User: The target is the ribosomal protein S18 acetylase RimI-like enzyme from Stackebrandtia.

Target sequence: MTPSEIAPPVGIVVRPATEDDLAEIGRIAVDAYRADGQLSDESAYERALRDASQRARYSELLVAVDSDRVVGSVALCEPGTRLAEVCRPGELEFRMLSVDPFAQGRGVGTILAGACLDRARQRGCDAVVISTRDELAKTAQRMYRRLGFERLPDRDWIPEGTDIRLITWRHDLTVSV

Starting minibinder: DRKELMFFLRDIATDLDEEDRRKFFQLLYKAKKNRDIEYFKKAQFIMYNHIKKKGYSDEDLIKLIKAFSALYINVFNQ

In silico complex, binder last:
């Protein structure tokens, strides 16, 4: 390679999760959401974040890996499956995107979200949808806007048994060719 | 380097009991949100007490101090 162009540093690989990753996926999800202020002390949401086995059963899990260490994860959910909340036929939903607090500032979240968009394109989906906490997760919201997600207020929702408002975002995949 | 220091902190955090680990990450959030170093110092104290109880070497203590200097930048200067 000549001095005129330098490739980004190689370091982070996205791959499907294996059974051996599940404990780290759960740990990272809880730690990341707690470090971002998205968890209270005791909640059903904390249990859902920790239970990576249930996510693996009902969705496709991707992990971001650095030197054989898991540093982030995300769940891809198809319409009509147990973990899908806001997607409709022809769309893909991703949930519980989390980055290890000790791996912040390295673009891991952007890499994972990009992998989700690529996977949705490979599956021929019309769009990707996600939900974020309304008053928290400001960094995640900025990332989604930067990646071309737009607000879809008609699908905002409050999970049953909570007072937590989630706002929905959609990235259209049918226009960009 | 900085990545190795962060993985060192991660390894210690993973070894904390659940109550201390919950407090640690909640304190980091409060430090960042409130721009308040006293929350950060409380988070450091959790790790220091853990290291002390586990009998870590002087080299590990020095590494912990360096690792917290690097973490400070992540929390306050992002």
């Amino acid at each position: 390679m000549t001095p005129s162009e330098i490739a980004p540093p190689v370091g982070i690989v996205v791959r499907p999760a294996t059974e051996d990753d599940l404990a780290e996926i759960g740990r990272i999800a809880v730690d990341a959401y707690r470090a971002d202020g998205q968890l209270s002390d005791e909640s059903a949401y904390e249990r859902a974040l920790r239970d990576a086995s249930q996510r693996a059963r009902y969705s496709e899990l991707l992990v971001a890996v650095d030197s054989d260490r898991v540093v982030g994860s995300v769940a891809l959910c198809e319409p009509g499956t147990r973990l899908a909340e806001v997607c409709r036929p022809g769309e893909l939903e991703f949930r519980m995107l989390s980055v290890d607090p000790f791996a912040q500032g390295r673009g891991v979240g952007t890499i994972l979200a990009g992998a989700c968009l690529d996977r949705a394109r490979q599956r021929g989906c019309d769009a990707v949808v996600i939900s974020t906490r309304d008053e928290l997760a400001k960094t995640a919201q900025r990332m989604y806007r930067r990646l071309g997600f737009e607000r879809l207020p008609d699908r905002d929702w409050i999970p049953e048994g909570t007072d937590i408002r989630l706002i929905t975002w959609r990235h259209d995949l049918t226009v960009s060719v | 380097d900085r990545k190795e220091l962060m993985f060192f902190l991660r390894d210690i955090a993973t070894d904390l009991d659940e109550e201390d680990r919950r407090k640690f990450f909640q304190l980091l959030y409060k430090a960042k949100k409130n721009r308040d170093i006293e929350y950060f110092k409380k988070a450091q104290f959790i790790m220091y007490n853990h290291i002390k109880k586990k009998g870590y070497s002087d080299e590990d203590l020095i590494k912990l101090i360096k690792a917290f200097s690097a973490l400070y930048i992540n929390v306050f200067n992002q």

All structures and effects on binding here are computational predictions, not measurements.

How would Glu18Ile change the binder's engagement with the target?

Expert: Predicted engagement is about unchanged. Glu18, in binder helix 2, forms salt bridges with target Arg34 and Arg50, while isoleucine only grazes Arg50. Relief of repulsion from target Glu46, along with new polar contacts elsewhere, may offset the loss. The starting design remains the running best.

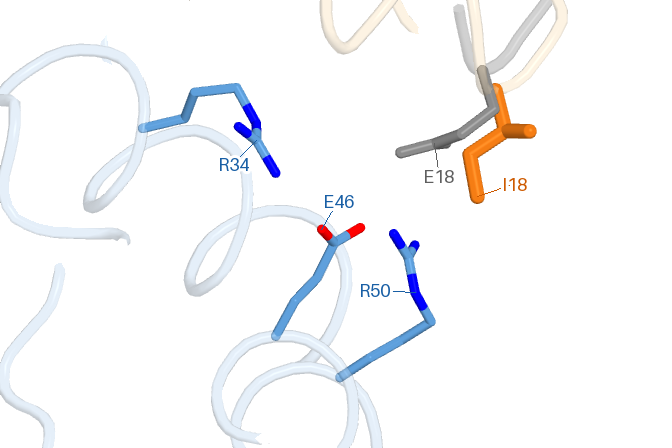
Glu18Ile, with the old side chain gray, the new one orange, and target Arg34, Glu46 and Arg50 blue. Each close-up shows one of several predicted models, with close polar atoms joined by dashes; the text counts only contacts that most of the models share.

User: Would Tyr29Met make a stronger or a weaker candidate?

Expert: Much weaker, the prediction suggests. Tyr29 in helix 2 rests against target Ala35, Asp36 and Gly37, where a helix runs into a loop. With methionine, the binder cannot be placed reliably. A flexible chain may cover that surface less well than a flat ring.

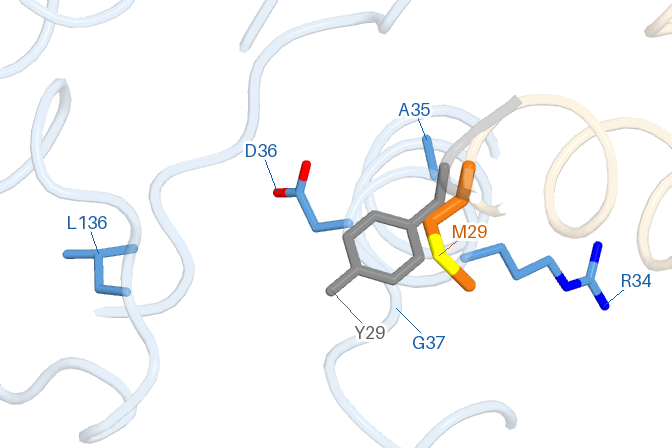
Tyr29Met beside target Ala35, Asp36 and Gly37.

User: Does Arg21Tyr hurt or help binding?

Expert: It hurts predicted binding. Arg21 in helix 2 lies against target Arg27 and forms a salt bridge with Asp31. Tyrosine touches and hydrogen-bonds to Asp31, but a neutral hydroxyl is probably a poor substitute for the positive charge.

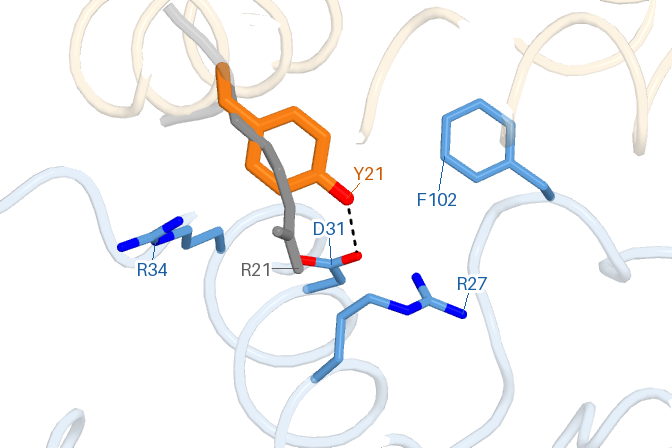
Arg21Tyr with target Arg27, Asp31 and Arg34.

User: Characterise the effect of Arg10Ile.

Expert: Very unfavourable: computed binding suffers greatly. From helix 1, Arg10 forms salt bridges with target Glu24 and Asp100, hydrogen-bonds to the Val70 backbone and leans on Phe102. Isoleucine's side chain can make none of those polar bonds, which likely explains why no dependable binding mode emerges.

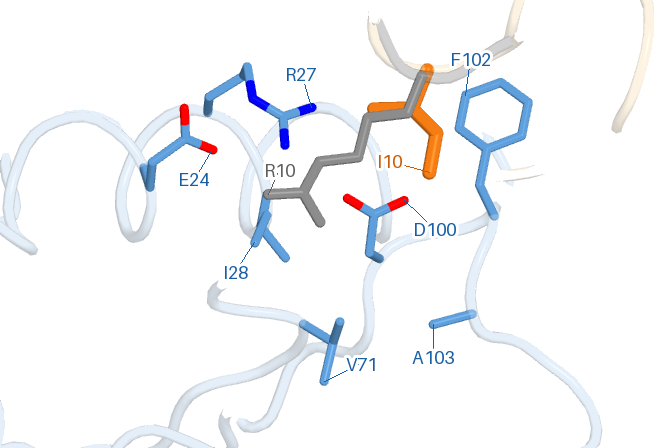
Arg10Ile overlaid on the earlier design's pose, near target Glu24, Asp100 and Phe102.

User: How would Phe7His change engagement?

Expert: It weakens modelled engagement. Phe7 in helix 1 covers target strand residues Arg69 and Val71. Histidine keeps only Arg69, so the smaller, more polar ring seems to sacrifice useful hydrophobic contact, even though binder Asp11 gains a salt bridge to target Arg69.

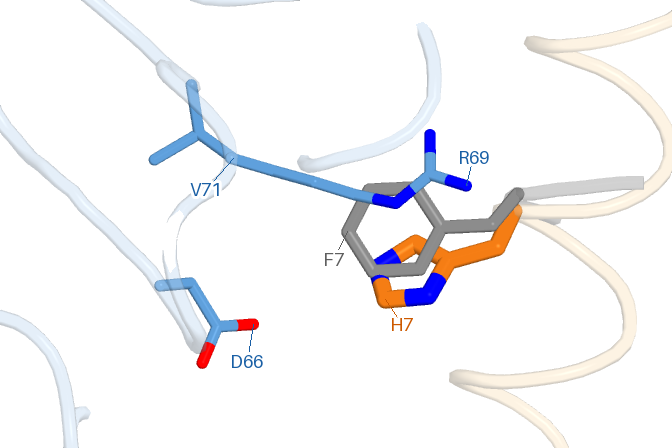
Phe7His beside target Asp66, Arg69 and Val71.

User: Is the Arg21Ile design a stronger or a weaker candidate?

Expert: Far weaker, by prediction, and its position on the target is uncertain. A short, branched hydrocarbon cannot reproduce arginine's salt bridge with target Asp31, again suggesting that the charge matters.

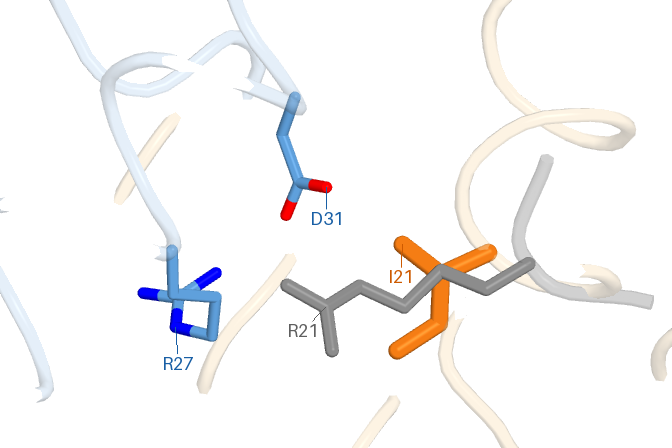
Arg21Ile overlaid on the earlier design's pose, near target Arg27 and Asp31.

User: Say whether Phe24Tyr hurts or helps.

Expert: It helps predicted binding, and this design becomes the running best. Either ring at this helix 2 position touches target Phe102, so the local contact does not explain the gain. Shifts elsewhere may contribute: binder Glu4 and Arg22 gain salt bridges with target Arg69 and Asp41 respectively, and binder Gln26 meets target Leu39, though binder Met6 and Thr14 lose packing.

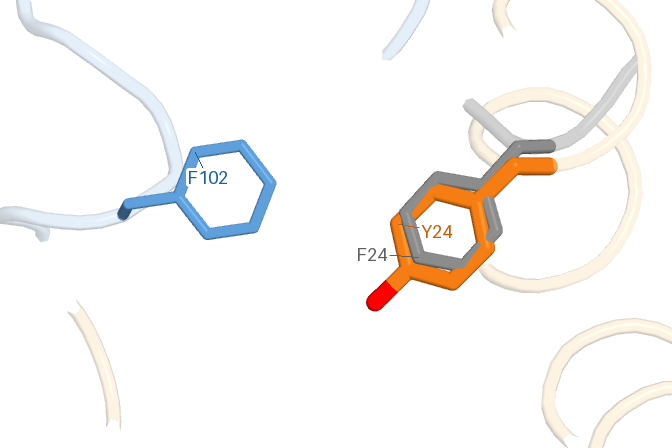
Phe24Tyr next to target Phe102.

User: What is the effect of Arg21Phe?

Expert: Strongly unfavourable for expected binding, with no convincing complex. In the running best, Arg21 still pairs with target Asp31. Phenylalanine removes a like charge near target Arg34, but losing the salt bridge appears to cost much more.

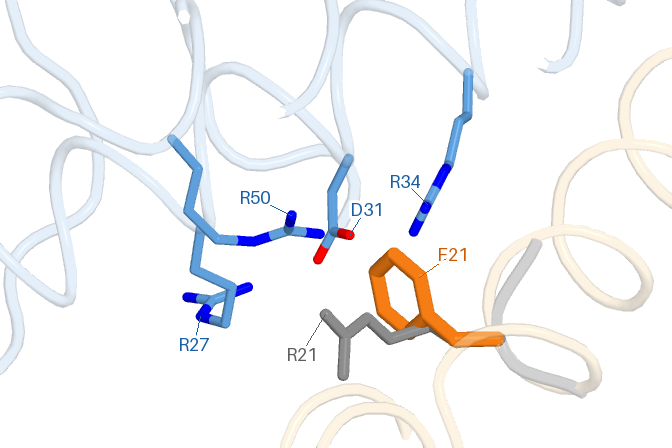
Arg21Phe overlaid on the earlier design's pose, near target Arg27, Asp31 and Arg34.

User: How would Lys3Phe, Leu9Phe and Tyr29Trp together change engagement?

Expert: They sharply weaken predicted engagement, leaving the binder without a reliable placement. In helix 1, Lys3 forms a salt bridge with target Asp66 and Leu9 touches target Phe102, while binder Tyr29 meets target Asp36 and Gly37. Lost charge or added bulk could be responsible, but no single mutation can be blamed.

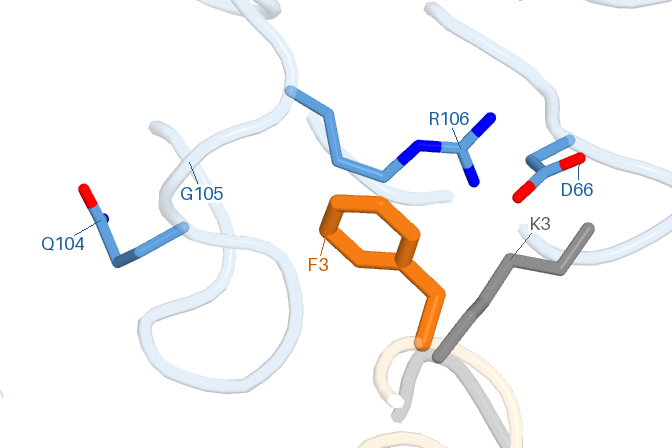
Lys3Phe near target Asp66, Gln104 and Arg106.

User: Would Lys3Arg give a stronger or a weaker candidate?

Expert: Stronger, as modelled, and it joins Phe24Tyr in the running best. Arginine keeps the salt bridge with target Asp66 and the packing against Arg106, and adds a hydrogen bond to loop residue Ser67. Its broader set of hydrogen-bond donors may outweigh the nearby positive charges of target Arg69 and Arg106, and the lost bridge between binder Arg22 and target Asp41.

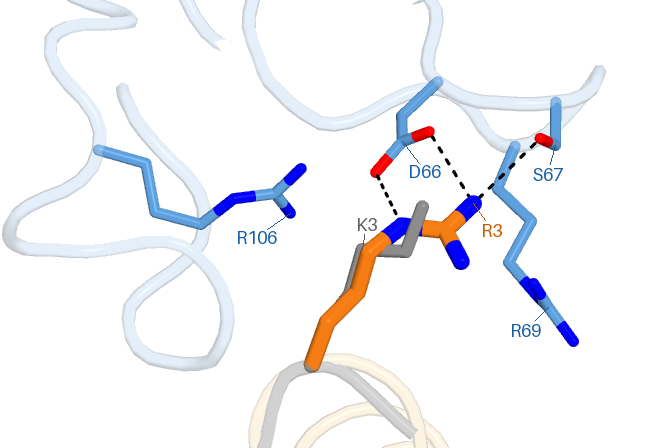
Lys3Arg among target Asp66, Ser67, Arg69 and Arg106.

User: Do Thr14Asn, Lys41Glu and Ile73Val together hurt or help?

Expert: They help computed binding, and all three enter the running best. In helix 1, Asn14 settles against target Arg27, which threonine only brushes. Binder positions 41 and 73, in helices 3 and 4, make no consistent target contact before or after. The closer fit is a plausible contributor, but the credit belongs to the combination.

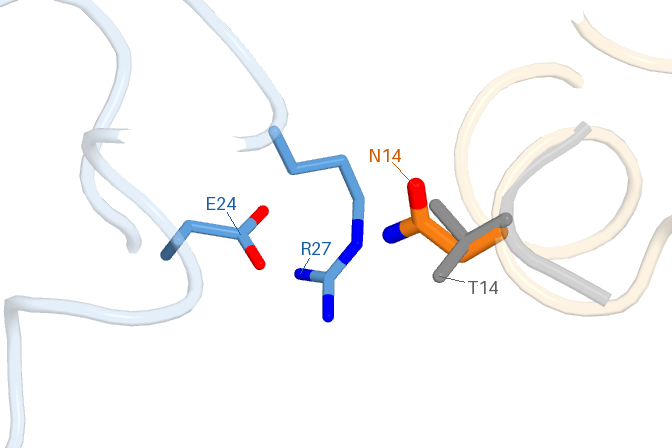
Thr14Asn beside target Glu24 and Arg27.

User: Characterise the combined effect of Phe7Asn, Arg22Ala and Asn74Arg.

Expert: Unfavourable: predicted binding suffers. Phe7 contacts target Asp66, Arg69 and Val71, whereas asparagine reaches only Arg69. Binder Ala22 still touches target Arg34, now without charge repulsion, and Arg74 in helix 4 newly meets target Gln104. The missing ring is a suspect, though this design does not isolate it.

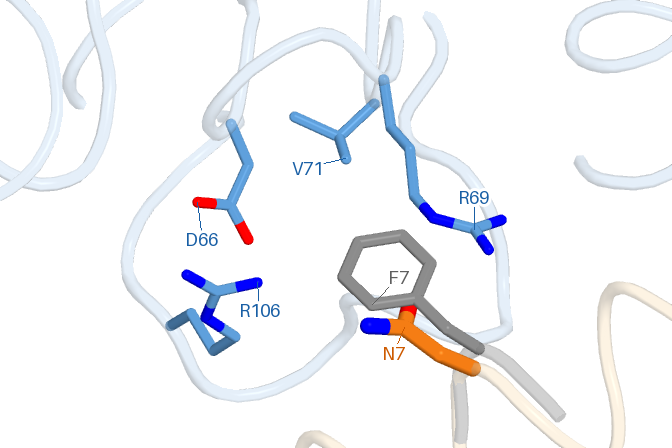
Phe7Asn, from the combined design, with target Asp66, Arg69 and Val71.

User: How would Phe7Asn alone change engagement?

Expert: It greatly weakens computed engagement. The contacts with target Asp66 and Val71 vanish again, and binder Phe25 loses target Ala35. As with histidine, a smaller polar group seems ill suited to this strand surface. The previous design's milder decline suggests that one or both of its other mutations partly compensate.

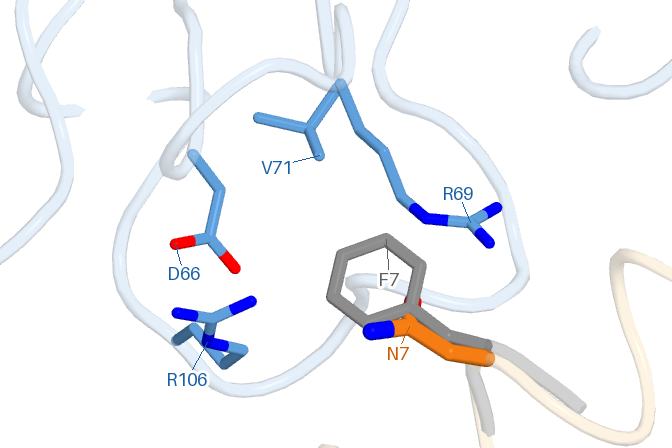
Phe7Asn alone, with target Asp66, Arg69 and Val71.

User: On the current running best, does Arg21Tyr make a stronger or a weaker candidate?

Expert: Much weaker, according to the prediction. Arginine's salt bridge with target Asp31 and packing against Arg27 give way to an uncertain binding mode. The mutations carried forward apparently do not make this charge dispensable.

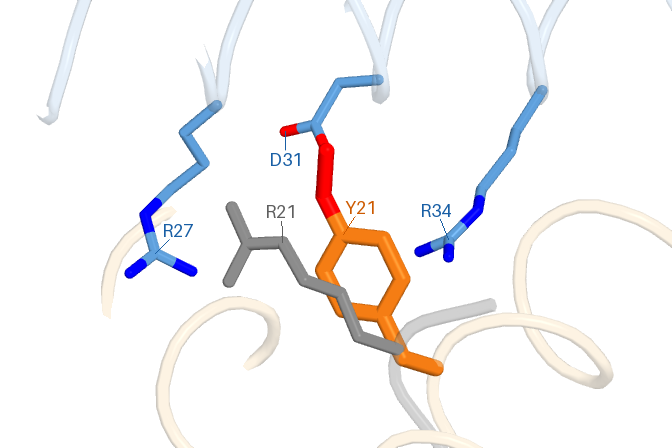
Arg21Tyr near target Arg27, Asp31 and Arg34.

User: Say whether Arg35Lys hurts or helps.

Expert: Neither: expected binding is about the same, so the running best keeps Arg35. The swap preserves the charge in a binder loop, and neither side chain makes lasting contact with the target.

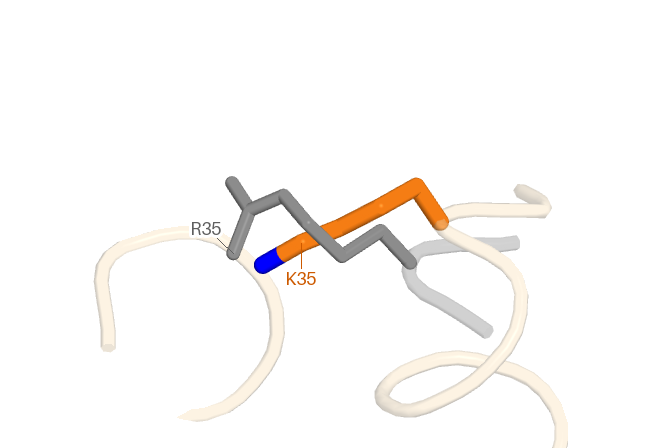
Arg35Lys, with no target residue close enough to draw.

User: What is the effect of Arg10Ala, Asn14Tyr and Arg22Phe together?

Expert: Highly unfavourable for predicted binding, with no trustworthy docked arrangement. Alanine cannot keep Arg10's bonds to target Glu24, Asp100 and Val70, while bulky rings replace the residues lying against target Arg27 and Arg34. Losing Arg10 could be enough, given Arg10Ile, but the contributions cannot be separated.

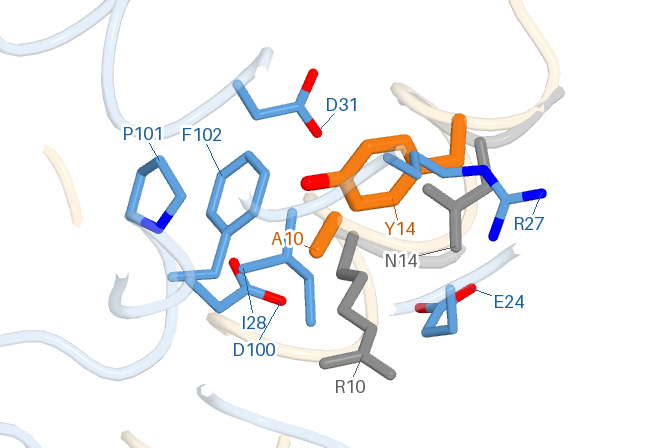
Arg10Ala and Asn14Tyr overlaid on the earlier design's pose, near target Glu24, Arg27 and Asp100.

User: Which design is best overall, and what does this target want?

Expert: The best carries Lys3Arg, Thr14Asn, Phe24Tyr, Lys41Glu and Ile73Val. It is predicted to be a far better candidate than the start, with a confidently modelled interface.

Final sequence: DRRELMFFLRDIANDLDEEDRRKYFQLLYKAKKNRDIEYFEKAQFIMYNHIKKKGYSDEDLIKLIKAFSALYVNVFNQ

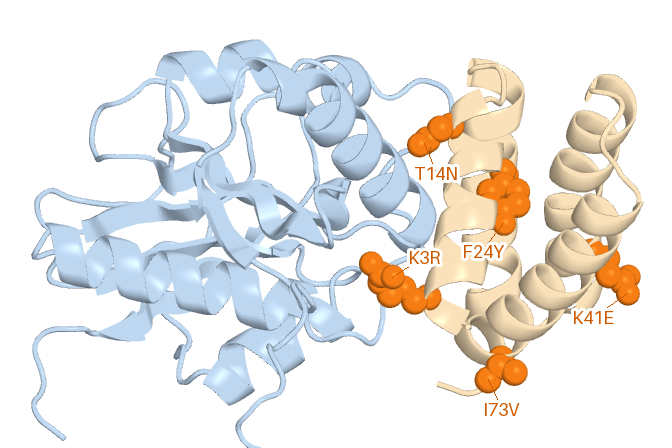
The final complex, with the target pale blue, the binder pale orange and side chains that differ from the start as orange spheres.

The predictions favour an interface carried by binder helices 1 and 2, with arginines facing the target's acidic residues: Arg10 for Glu24 and Asp100, Arg21 for Asp31, and Arg3 for Asp66 and neighbouring Ser67.

They also favour aromatic packing: Phe7 on target Arg69 and Val71, Tyr29 on target Ala35 to Gly37, and tyrosine over phenylalanine at binder position 24, beside target Phe102. Binder Met6, Leu9, Ala13 and Phe25 also surround Phe102, and Asn14 meets target Arg27, though no design isolates their roles.

Binder positions 18 and 35 tolerate the substitutions tried. The changes to avoid, by these predictions, are uncharged residues at 10 or 21, smaller polar residues at 7, and methionine in place of the ring at 29.